The target is the von Hippel-Lindau disease tumour suppressor beta domain-containing protein from Pseudomonadaceae.

Target sequence: MKRAWCLALLMLASHPLLAATLHEAETKNLAYSISGEQTTVITFINHSRATRKLYWLNYEGQRVLYKELRAGQRQRFDTYLTHPWLVTDADDNALTIYYPDSEARVVELR

Starting minibinder sequence: MKLKKYKVEAAGESMEFSIDPEDELSEETIQNMKELFKFLFPLFKKKYPNSSDEELSEKILSVIQGALEAAKEGDDYTGGHDGELRVTITQIN

A model of the two together, with the target as the first chain:
């Protein structure tokens, strides 16, 4: 009986947790690029020991993969002020959405 | 002279080139940036057929400047989004 409960808990813990999580702003349709003229720079530096995935959130709020950033890698994007970028873990679970600044921005991922 | 090697990719085409990001005015770096410009120009002209050659040159030089600035910091580079020509430049080990 107790072994069956442990197995059931393991199965429950593994099954629904494999689905990639969305950021709250993604589920509310609040995170999308707006066409604009102001260019800028955002740079990501992966200081963590895990791969981070860098997505551009397009004009419809859809994830467009631009880079799988391995531990220690650095990536510059020439982009626009009104364009959000989504960072996920290797399994596409949302971590954070970053907006560029009017001046070049460096984002250090931990 | 410390030449570093890179791969540029755009519109399904690629090219390797070498530059010294700390000596932009070296003869080899200038020549190799001219080759990069020649590689990008027809790809930009195809993407922006209604743009003048001067407008295309300005777009390309902006990309080259951003890529050089990225190379100085050891950053990989990407410019362009949907509706624009995406250009990626990565350092080759």
């Amino acid at each position: 009986m107790k072994r069956a409960w442990c197995l059931a808990l393991l199965m429950l813990a593994s099954h629904p947790l494999l689905a990639a999580t969305l950021h709250e702003a993604e589920t509310k349709n609040l995170a999308y690029s707006i066409s604009g003229e102001q260019t800028t720079v955002i740079t990501f530096i992966n200081h963590s020991r895990a791969t981070r995935k860098l997505y551009w959130l397009n004009y419809e709020g859809q994830r467009v993969l631009y880079k799988e950033l391995r531990a220690g890698q650095r990536q510059r994007f020439d982009t626009y002020l009104t364009h959000p970028w989504l960072v996920t873990d290797a399994d596409d679970n949302a971590l954070t959405i970053y907006y560029p600044d009017s001046e070049a921005r460096v984002v250090e991922l931990r | 002279m410390k030449l570093k090697k890179y791969k540029v990719e755009a519109a399904g085409e690629s090219m390797e080139f070498s530059i010294d990001p700390e000596d932009e005015l070296s003869e080899e770096t200038i020549q190799n940036m001219k080759e990069l410009f020649k590689f990008l120009f027809p790809l930009f002209k195809k993407k922006y057929p209604n743009s003048s050659d001067e407008e295309l040159s300005e777009k390309i030089l902006s990309v080259i400047q951003g890529a050089l600035e990225a190379a100085k910091e050891g950053d990989d580079y990407t410019g362009g989004h949907d509706g624009e020509l995406r250009v990626t430049i990565t350092q080759i080990n």

All structures and binding effects here are computed, and only experiments could confirm them.

## Design 1

Q: The binder's Glu73 makes a backbone hydrogen bond to target Arg74, and its Glu84 hydrogen-bonds to target Tyr80. What happens with tyrosine in place of Glu73 and proline in place of Glu84?

A: The design comes out far behind in the prediction, with no reliable binding arrangement. Either mutation could be responsible, and the starting binder remains the parent sequence.

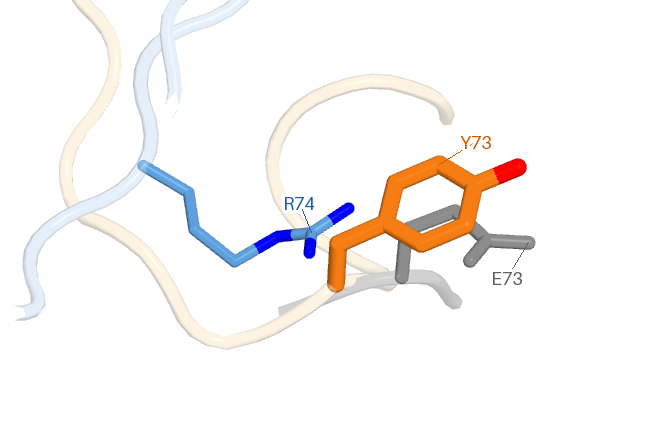
Tyrosine (orange) in place of binder Glu73 (gray), with target Arg74 (blue). These views use one predicted model apiece and draw its polar contacts as dashes; the discussion ignores those that don't recur across predictions.

## Design 2

Q: In a binder loop, His81 sits among target Trp56, Thr79, Tyr80, His83 and Trp85, hydrogen-bonding to Tyr66 and Thr79. How does methionine in place of His81 fare?

A: Predicted binding is improved, and this becomes the parent sequence. Methionine gives up the hydrogen bonds but touches all the same residues. Its flexible, nonpolar side chain probably fits this aromatic pocket well.

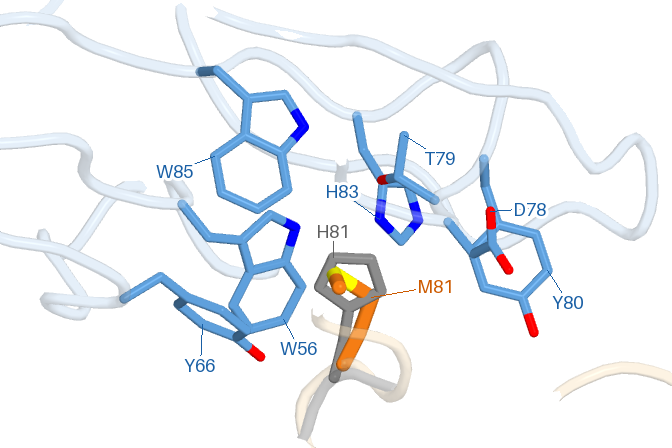
Methionine in place of binder His81, with target Trp56, Tyr66 and Trp85.

## Design 3

Q: The binder's loop residue Gly80 hydrogen-bonds through its backbone to target Tyr66. What does lysine in place of Gly80 do?

A: It is predicted to weaken binding greatly, and no credible complex forms. The loop may need glycine's small size or unusual backbone freedom.

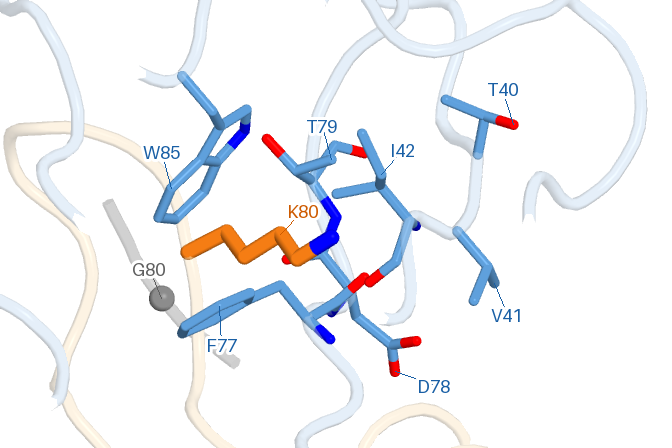
Lysine in place of binder Gly80, with target Phe77, Thr79 and Trp85.

## Design 4

Q: Binder Asp75, Tyr77, Gly80 and Asp82 touch target Arg74, Asp78, Tyr66 and Trp56, respectively. What about glutamine in place of Tyr77 and asparagine in place of each of the other three?

A: The design is far inferior by the score and cannot be placed with confidence. Losing Gly80 may be enough to explain this, though the other mutations could contribute.

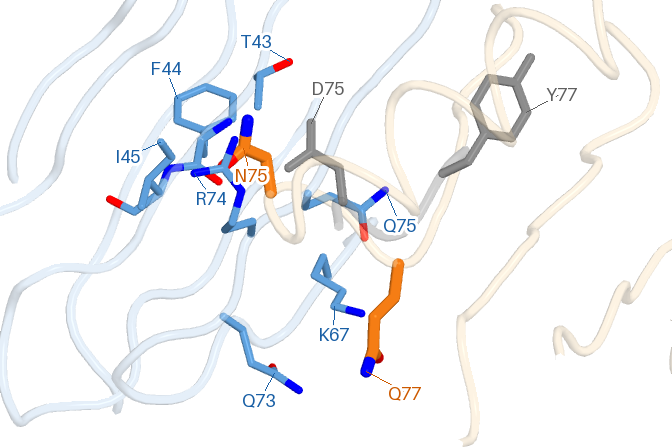
Glutamine in place of binder Tyr77 and asparagine in place of Asp75, with target Lys67, Arg74 and Gln75.

## Design 5

Q: Binder Glu69 and Ala70 contact target Arg76, binder Asp75 pairs with target Arg74, and binder Met81 occupies the pocket. What follows from glutamine in place of Glu69, serine in place of Ala70, asparagine in place of Asp75 and arginine in place of Met81?

A: The modelled interaction gets much weaker, and its geometry is uncertain. Removing acids beside arginines and burying a charge are both plausible costs.

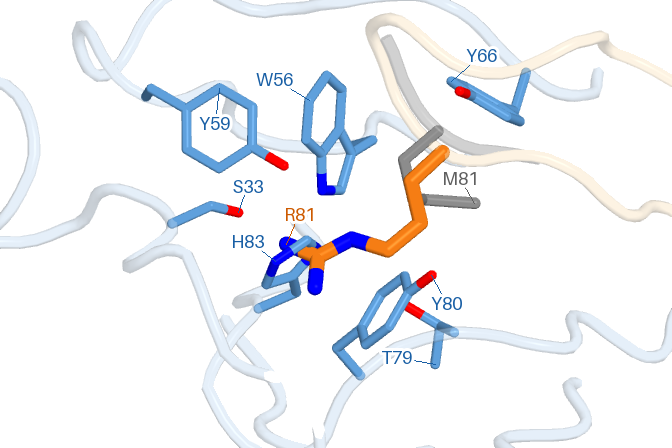
Arginine in place of binder Met81, with target Trp56, Tyr66 and Tyr80.

## Design 6

Q: Binder Glu69 pairs with target Arg76, while binder Thr78 and Arg86 hydrogen-bond to target Gln75 and Tyr66. What of proline in place of Glu69, valine in place of Thr78, aspartate in place of Arg86 and isoleucine in place of Thr90, which grazes target Lys67?

A: Predicted binding is sharply reduced, leaving no dependable pose. Proline may disturb the second helix, and valine lacks threonine's hydroxyl, but no cause is isolated.

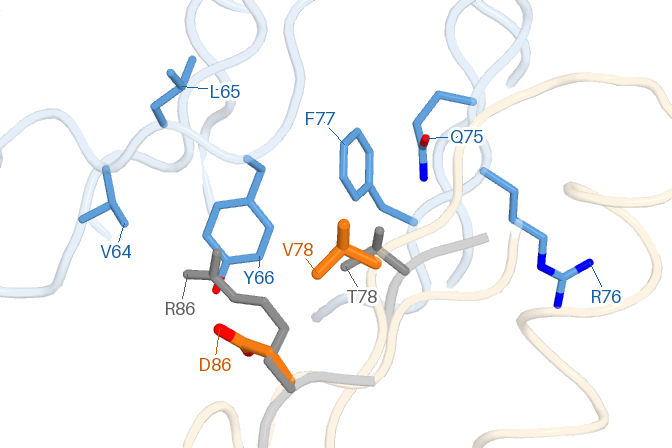
Valine in place of binder Thr78 and aspartate in place of Arg86, with target Tyr66 and Gln75.

## Design 7

Q: Binder Asp75 forms a salt bridge with target Arg74, and binder Gly79 brushes target Asp78. The binder's Met81 lies in the pocket, and its Thr88 has no lasting contact. What comes of alanine in place of both Asp75 and Gly79, glutamine in place of Met81 and aspartate in place of Thr88?

A: This design comes out ahead in the prediction, and all four mutations enter the parent sequence. Gln81 rests on target Trp56 and hydrogen-bonds to Thr79, His83 and the Asp78 backbone, which may satisfy the pocket's polar side. Ala75 touches target Arg74 and Gln75, Ala79 meets target Asp78, and binder Asp88 stays free. Binder Glu73 takes over from Glu69 in the salt bridge to target Arg76, and binder Arg86 gains a hydrogen bond to the target's Tyr66 backbone. No single mutation can be credited.

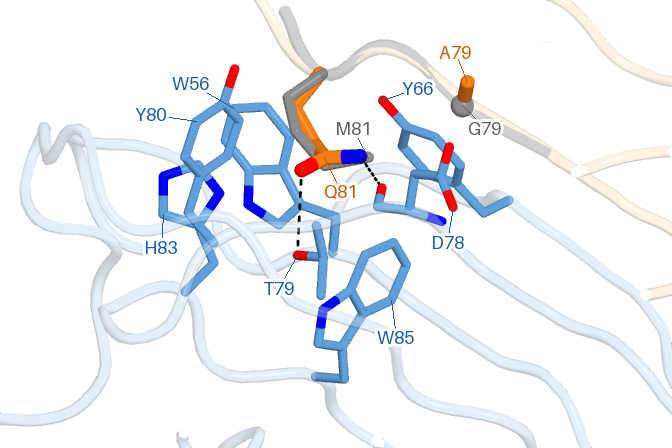
Glutamine in place of binder Met81 and alanine in place of Gly79, with target Trp56, Asp78, Thr79 and His83.

## Design 8

Q: Binder Glu73 now pairs with target Arg76, and binder Gln81 hydrogen-bonds in the pocket. How do lysine in place of Glu73 and proline in place of Gln81 fare?

A: They fall far behind in the prediction, without a convincing complex. Lysine may repel the arginine, and proline cannot supply glutamine's side-chain hydrogen bonds.

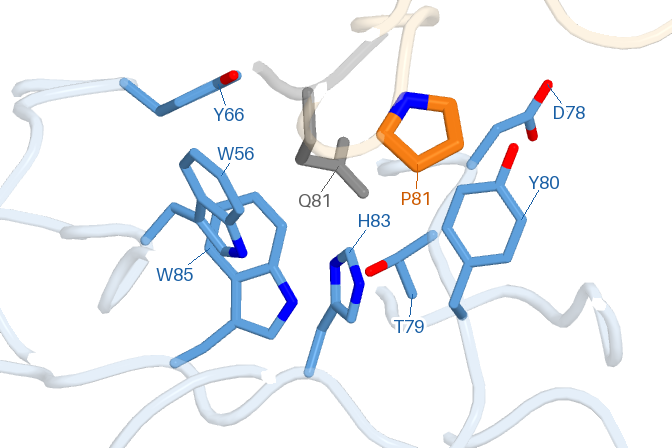
Proline in place of binder Gln81, with target Trp56, Thr79 and His83.

## Design 9

Q: Asp76, on the binder's third strand, forms a salt bridge with target Lys67. Binder Arg86 hydrogen-bonds to the target backbone at Leu65 and Tyr66. What about alanine in place of Asp76 and histidine in place of Arg86?

A: Predicted binding is reduced. Ala76 keeps its backbone pairing and His86 still touches target Tyr66, but the salt bridge and arginine's hydrogen bonds disappear. Either loss could explain the decline.

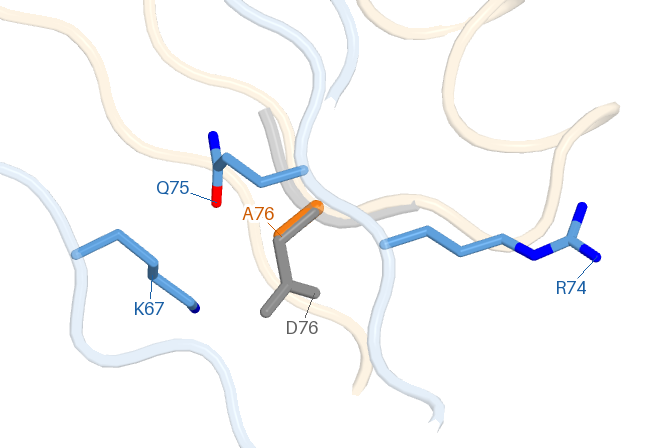
Alanine in place of binder Asp76, with target Lys67 and Arg74.

## Design 10

Q: Binder Thr78 lies against target Tyr66 and Phe77 and hydrogen-bonds to Gln75, while the binder's helical Gln65 has no stable contact. What happens with arginine in place of Gln65 and serine in place of Thr78?

A: The modelled interaction gets stronger, and both mutations are carried forward. Ser78 leaves target Tyr66 but keeps the other contacts, including backbone pairing with Arg76 and Asp78. Binder Arg65 finds no steady partner. Binder Asp76 and Asp82 gain packing against target Lys67 and Tyr59, respectively, while binder Ala79 loses its own against target Asp78. Serine may let the strand settle while retaining a hydroxyl, though its effect is not isolated.

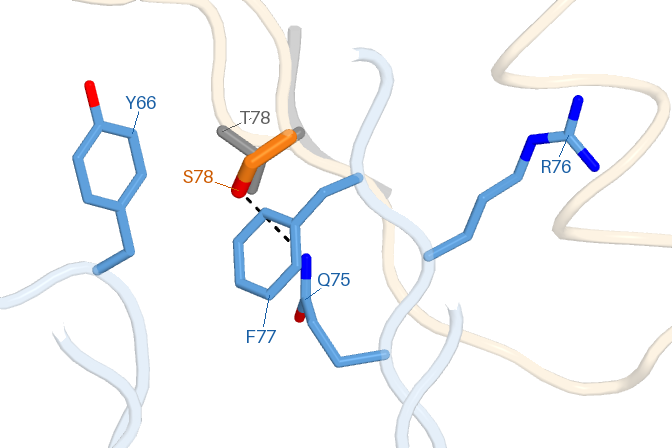
Serine in place of binder Thr78, with target Tyr66, Gln75 and Phe77.

## Design 11

Q: Binder Tyr77 rests on target Arg76 and hydrogen-bonds to Asp78, which binder Ser62 only skims. What do histidine in place of Ser62 and glutamate in place of Tyr77 do?

A: The pair is predicted to weaken binding greatly. Glu77 forms a salt bridge with target Arg76, but binder Glu73 loses its own, and His62 stays marginal. Glu77 also sits near target Asp78, so repulsion probably adds to the loss of the ring.

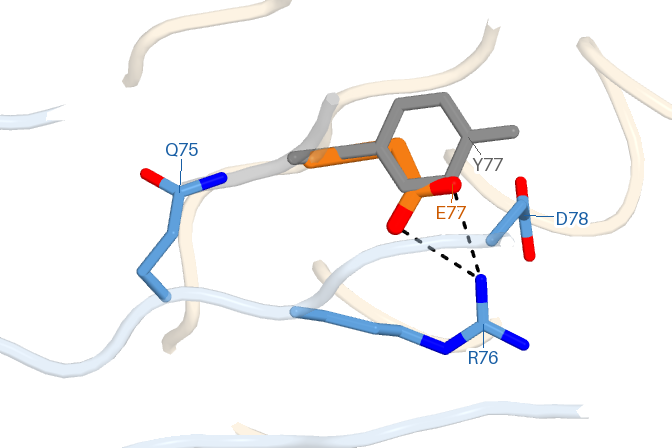
Glutamate in place of binder Tyr77, with target Arg76 and Asp78.

## Design 12

Q: Gly66, in the binder's second helix, scarcely reaches target Arg76 and Asp78. What about arginine in place of Gly66?

A: Predicted binding is essentially unchanged, and the parent sequence stays. Arg66 forms a salt bridge with target Asp78, but binder Glu69 and Glu73 lose interactions with target Arg76, perhaps cancelling the gain.

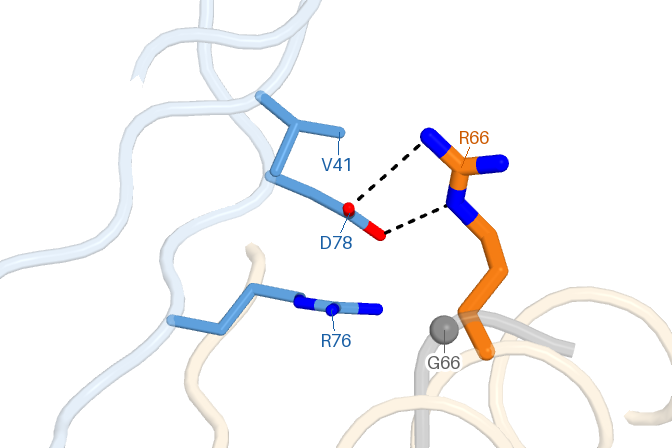
Arginine in place of binder Gly66, with target Arg76 and Asp78.

## Design 13

Q: Binder Glu69 leans on target Arg76, and binder Thr90 grazes target Lys67. How do asparagine in place of Glu69 and serine in place of Thr90 fare?

A: The result is inferior by the score. The shorter Asn69 hardly reaches Arg76, a possible cause, while Ser90 remains peripheral. Binder Gln81 also trades packing on target Trp85 for His83.

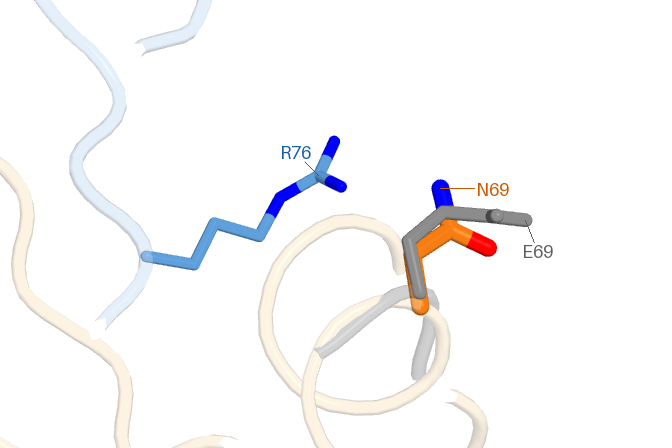
Asparagine in place of binder Glu69, with target Arg76.

## Design 14

Q: The binder's helical Glu73 holds target Arg74 by a backbone hydrogen bond and Arg76 by a salt bridge. What does proline in place of Glu73 do?

A: The modelled interaction gets much weaker. Pro73 keeps no steady contact and the binder shifts, probably because proline distorts the helix end as well as removing the charge.

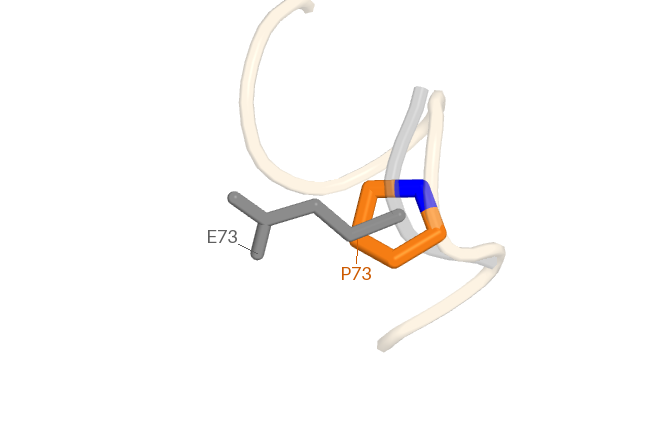
Proline in place of binder Glu73.

## Design 15

Q: Binder Asp76 pairs with target Lys67, and binder Gln81 hydrogen-bonds in the pocket. What follows from histidine in place of Asp76 and leucine in place of Gln81?

A: Predicted binding is greatly reduced, with no trustworthy placement. Nonpolar methionine suits the pocket in design 2, so leucine's branched shape or the lost acid may matter more than pocket polarity.

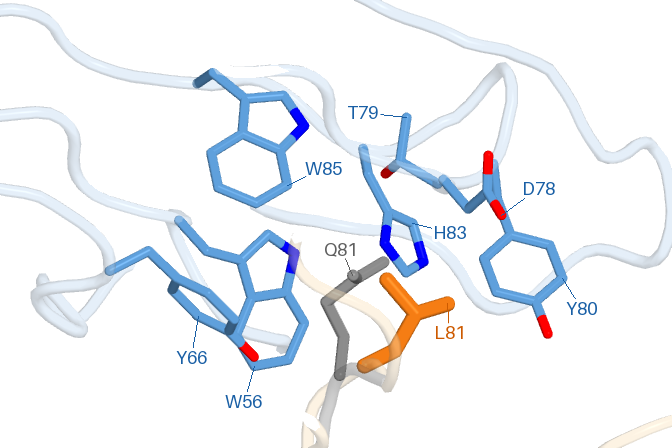
Leucine in place of binder Gln81, with target Trp56, Thr79 and His83.

## Design 16

Q: Binder Asp76 and Ser78 pair with the target strand, while binder Gly80 and Asp82 touch target Tyr66 and Trp56. What of tyrosine in place of Asp76, lysine in place of Ser78, phenylalanine in place of Gly80 and methionine in place of Asp82?

A: The design ends far behind in the prediction and finds no clear docking position. Every replacement is larger, so crowding is a reasonable guess.

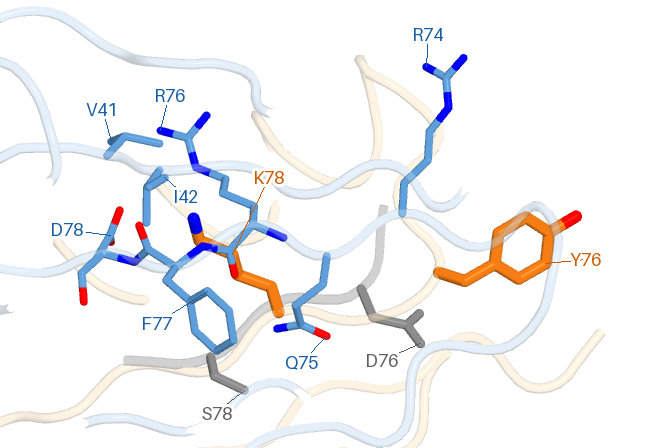
Lysine in place of binder Ser78 and tyrosine in place of Asp76, with target Arg74, Gln75 and Phe77.

## Design 17

Q: Binder Ala70, Glu73 and Tyr77 all contact target Arg76, which binder Gly66 just brushes. What happens with threonine in place of Gly66, glycine in place of Ala70, glutamine in place of Glu73 and alanine in place of Tyr77?

A: By the score it is far inferior, and the complex is uncertain. Together the mutations probably strip packing and charge from around that arginine.

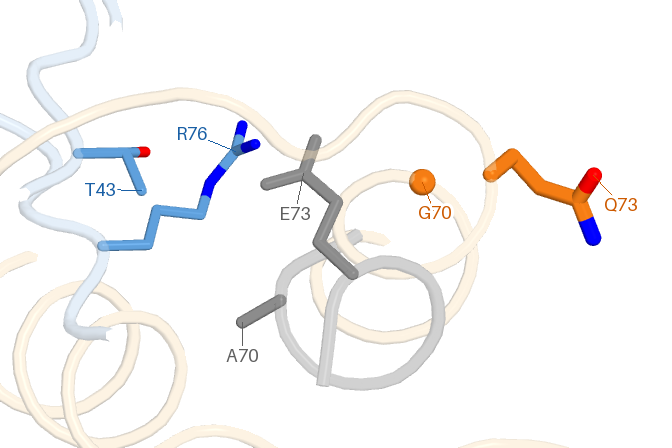
Glutamine in place of binder Glu73 and glycine in place of Ala70, with target Thr43 and Arg76.

## Design 18

Q: Binder Ser78 hydrogen-bonds to target Gln75, and binder Asp82 touches target Trp56 and Tyr59. What about isoleucine in place of Ser78 and phenylalanine in place of Asp82?

A: They are predicted to weaken binding severely, and no reliable pose emerges. The missing hydroxyl or added bulk at either site may be responsible.

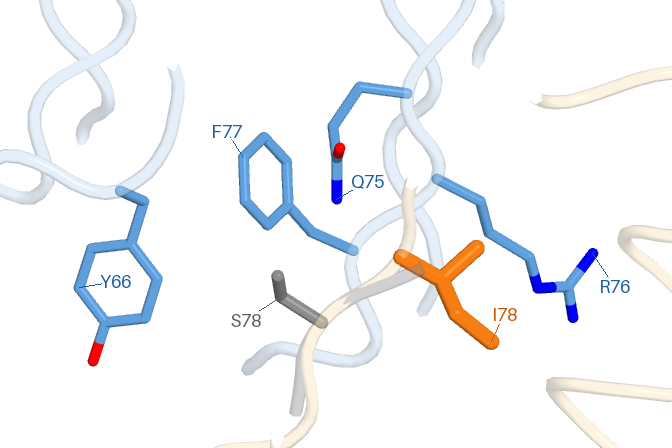
Isoleucine in place of binder Ser78, with target Tyr66, Gln75 and Phe77.

## Design 19

Q: Binder Ala70, Glu73 and Ala75 line the target from Arg74 to Arg76, and binder Gln81 occupies the pocket. What comes of leucine in place of Ala70, histidine in place of Glu73, serine in place of Ala75 and methionine in place of Gln81?

A: The modelled interaction gets far weaker, with no well-defined arrangement. Since methionine fits in design 2, suspicion falls mainly on the other mutations.

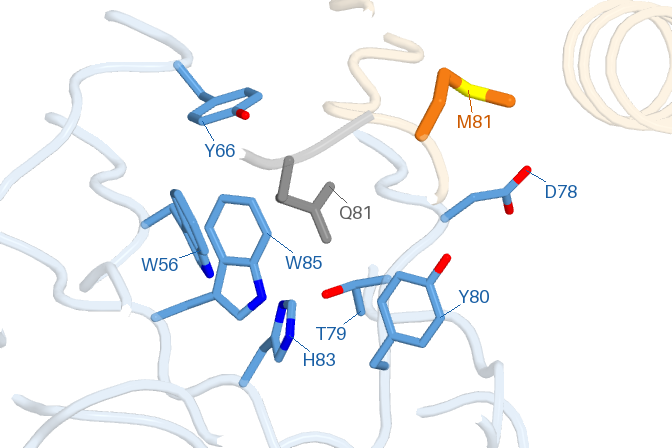
Methionine in place of binder Gln81, with target Trp56, Thr79 and His83.

## What the predictions favor

Design 10 is the best overall, far ahead of the start in the prediction. It carries Arg65, Ala75, Ser78, Ala79, Gln81 and Asp88.

Final sequence: MKLKKYKVEAAGESMEFSIDPEDELSEETIQNMKELFKFLFPLFKKKYPNSSDEELSEKILSVIRGALEAAKEGADYSAGQDGELRVDITQIN

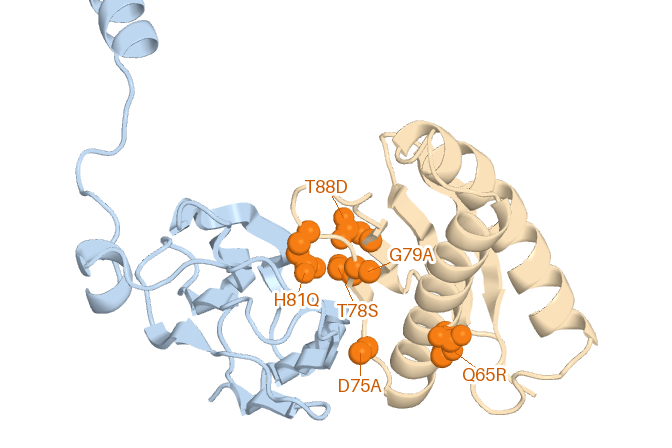
The final complex, with the target pale blue, the binder pale orange and side chains that differ from the start as orange spheres.

The predictions favor a binder strand whose positions 76 and 78 pair with the backbone of target Arg74, Arg76 and Asp78. Along it, they favor an acid at 76 facing target Lys67, tyrosine at 77 across target Arg76 and Asp78, and a small hydroxyl side chain at 78 for target Gln75. On the binder's helix, Glu69, Ala70 and Glu73 supply packing and negative charge around target Arg76.

In the binder's loop, the preference is for glycine at 80 and a flexible, uncharged side chain at 81, either methionine or, in the best design, glutamine, in the pocket by target Trp56. Binder Arg86 adds hydrogen bonds to the target backbone.

The clearest things to avoid in the binder are lysine at 80 and proline at 73, each tested alone. Combined mutations also argue, less directly, against an acid at 77, bulky or nonpolar residues at 78, and giving up Asp76 or Arg86.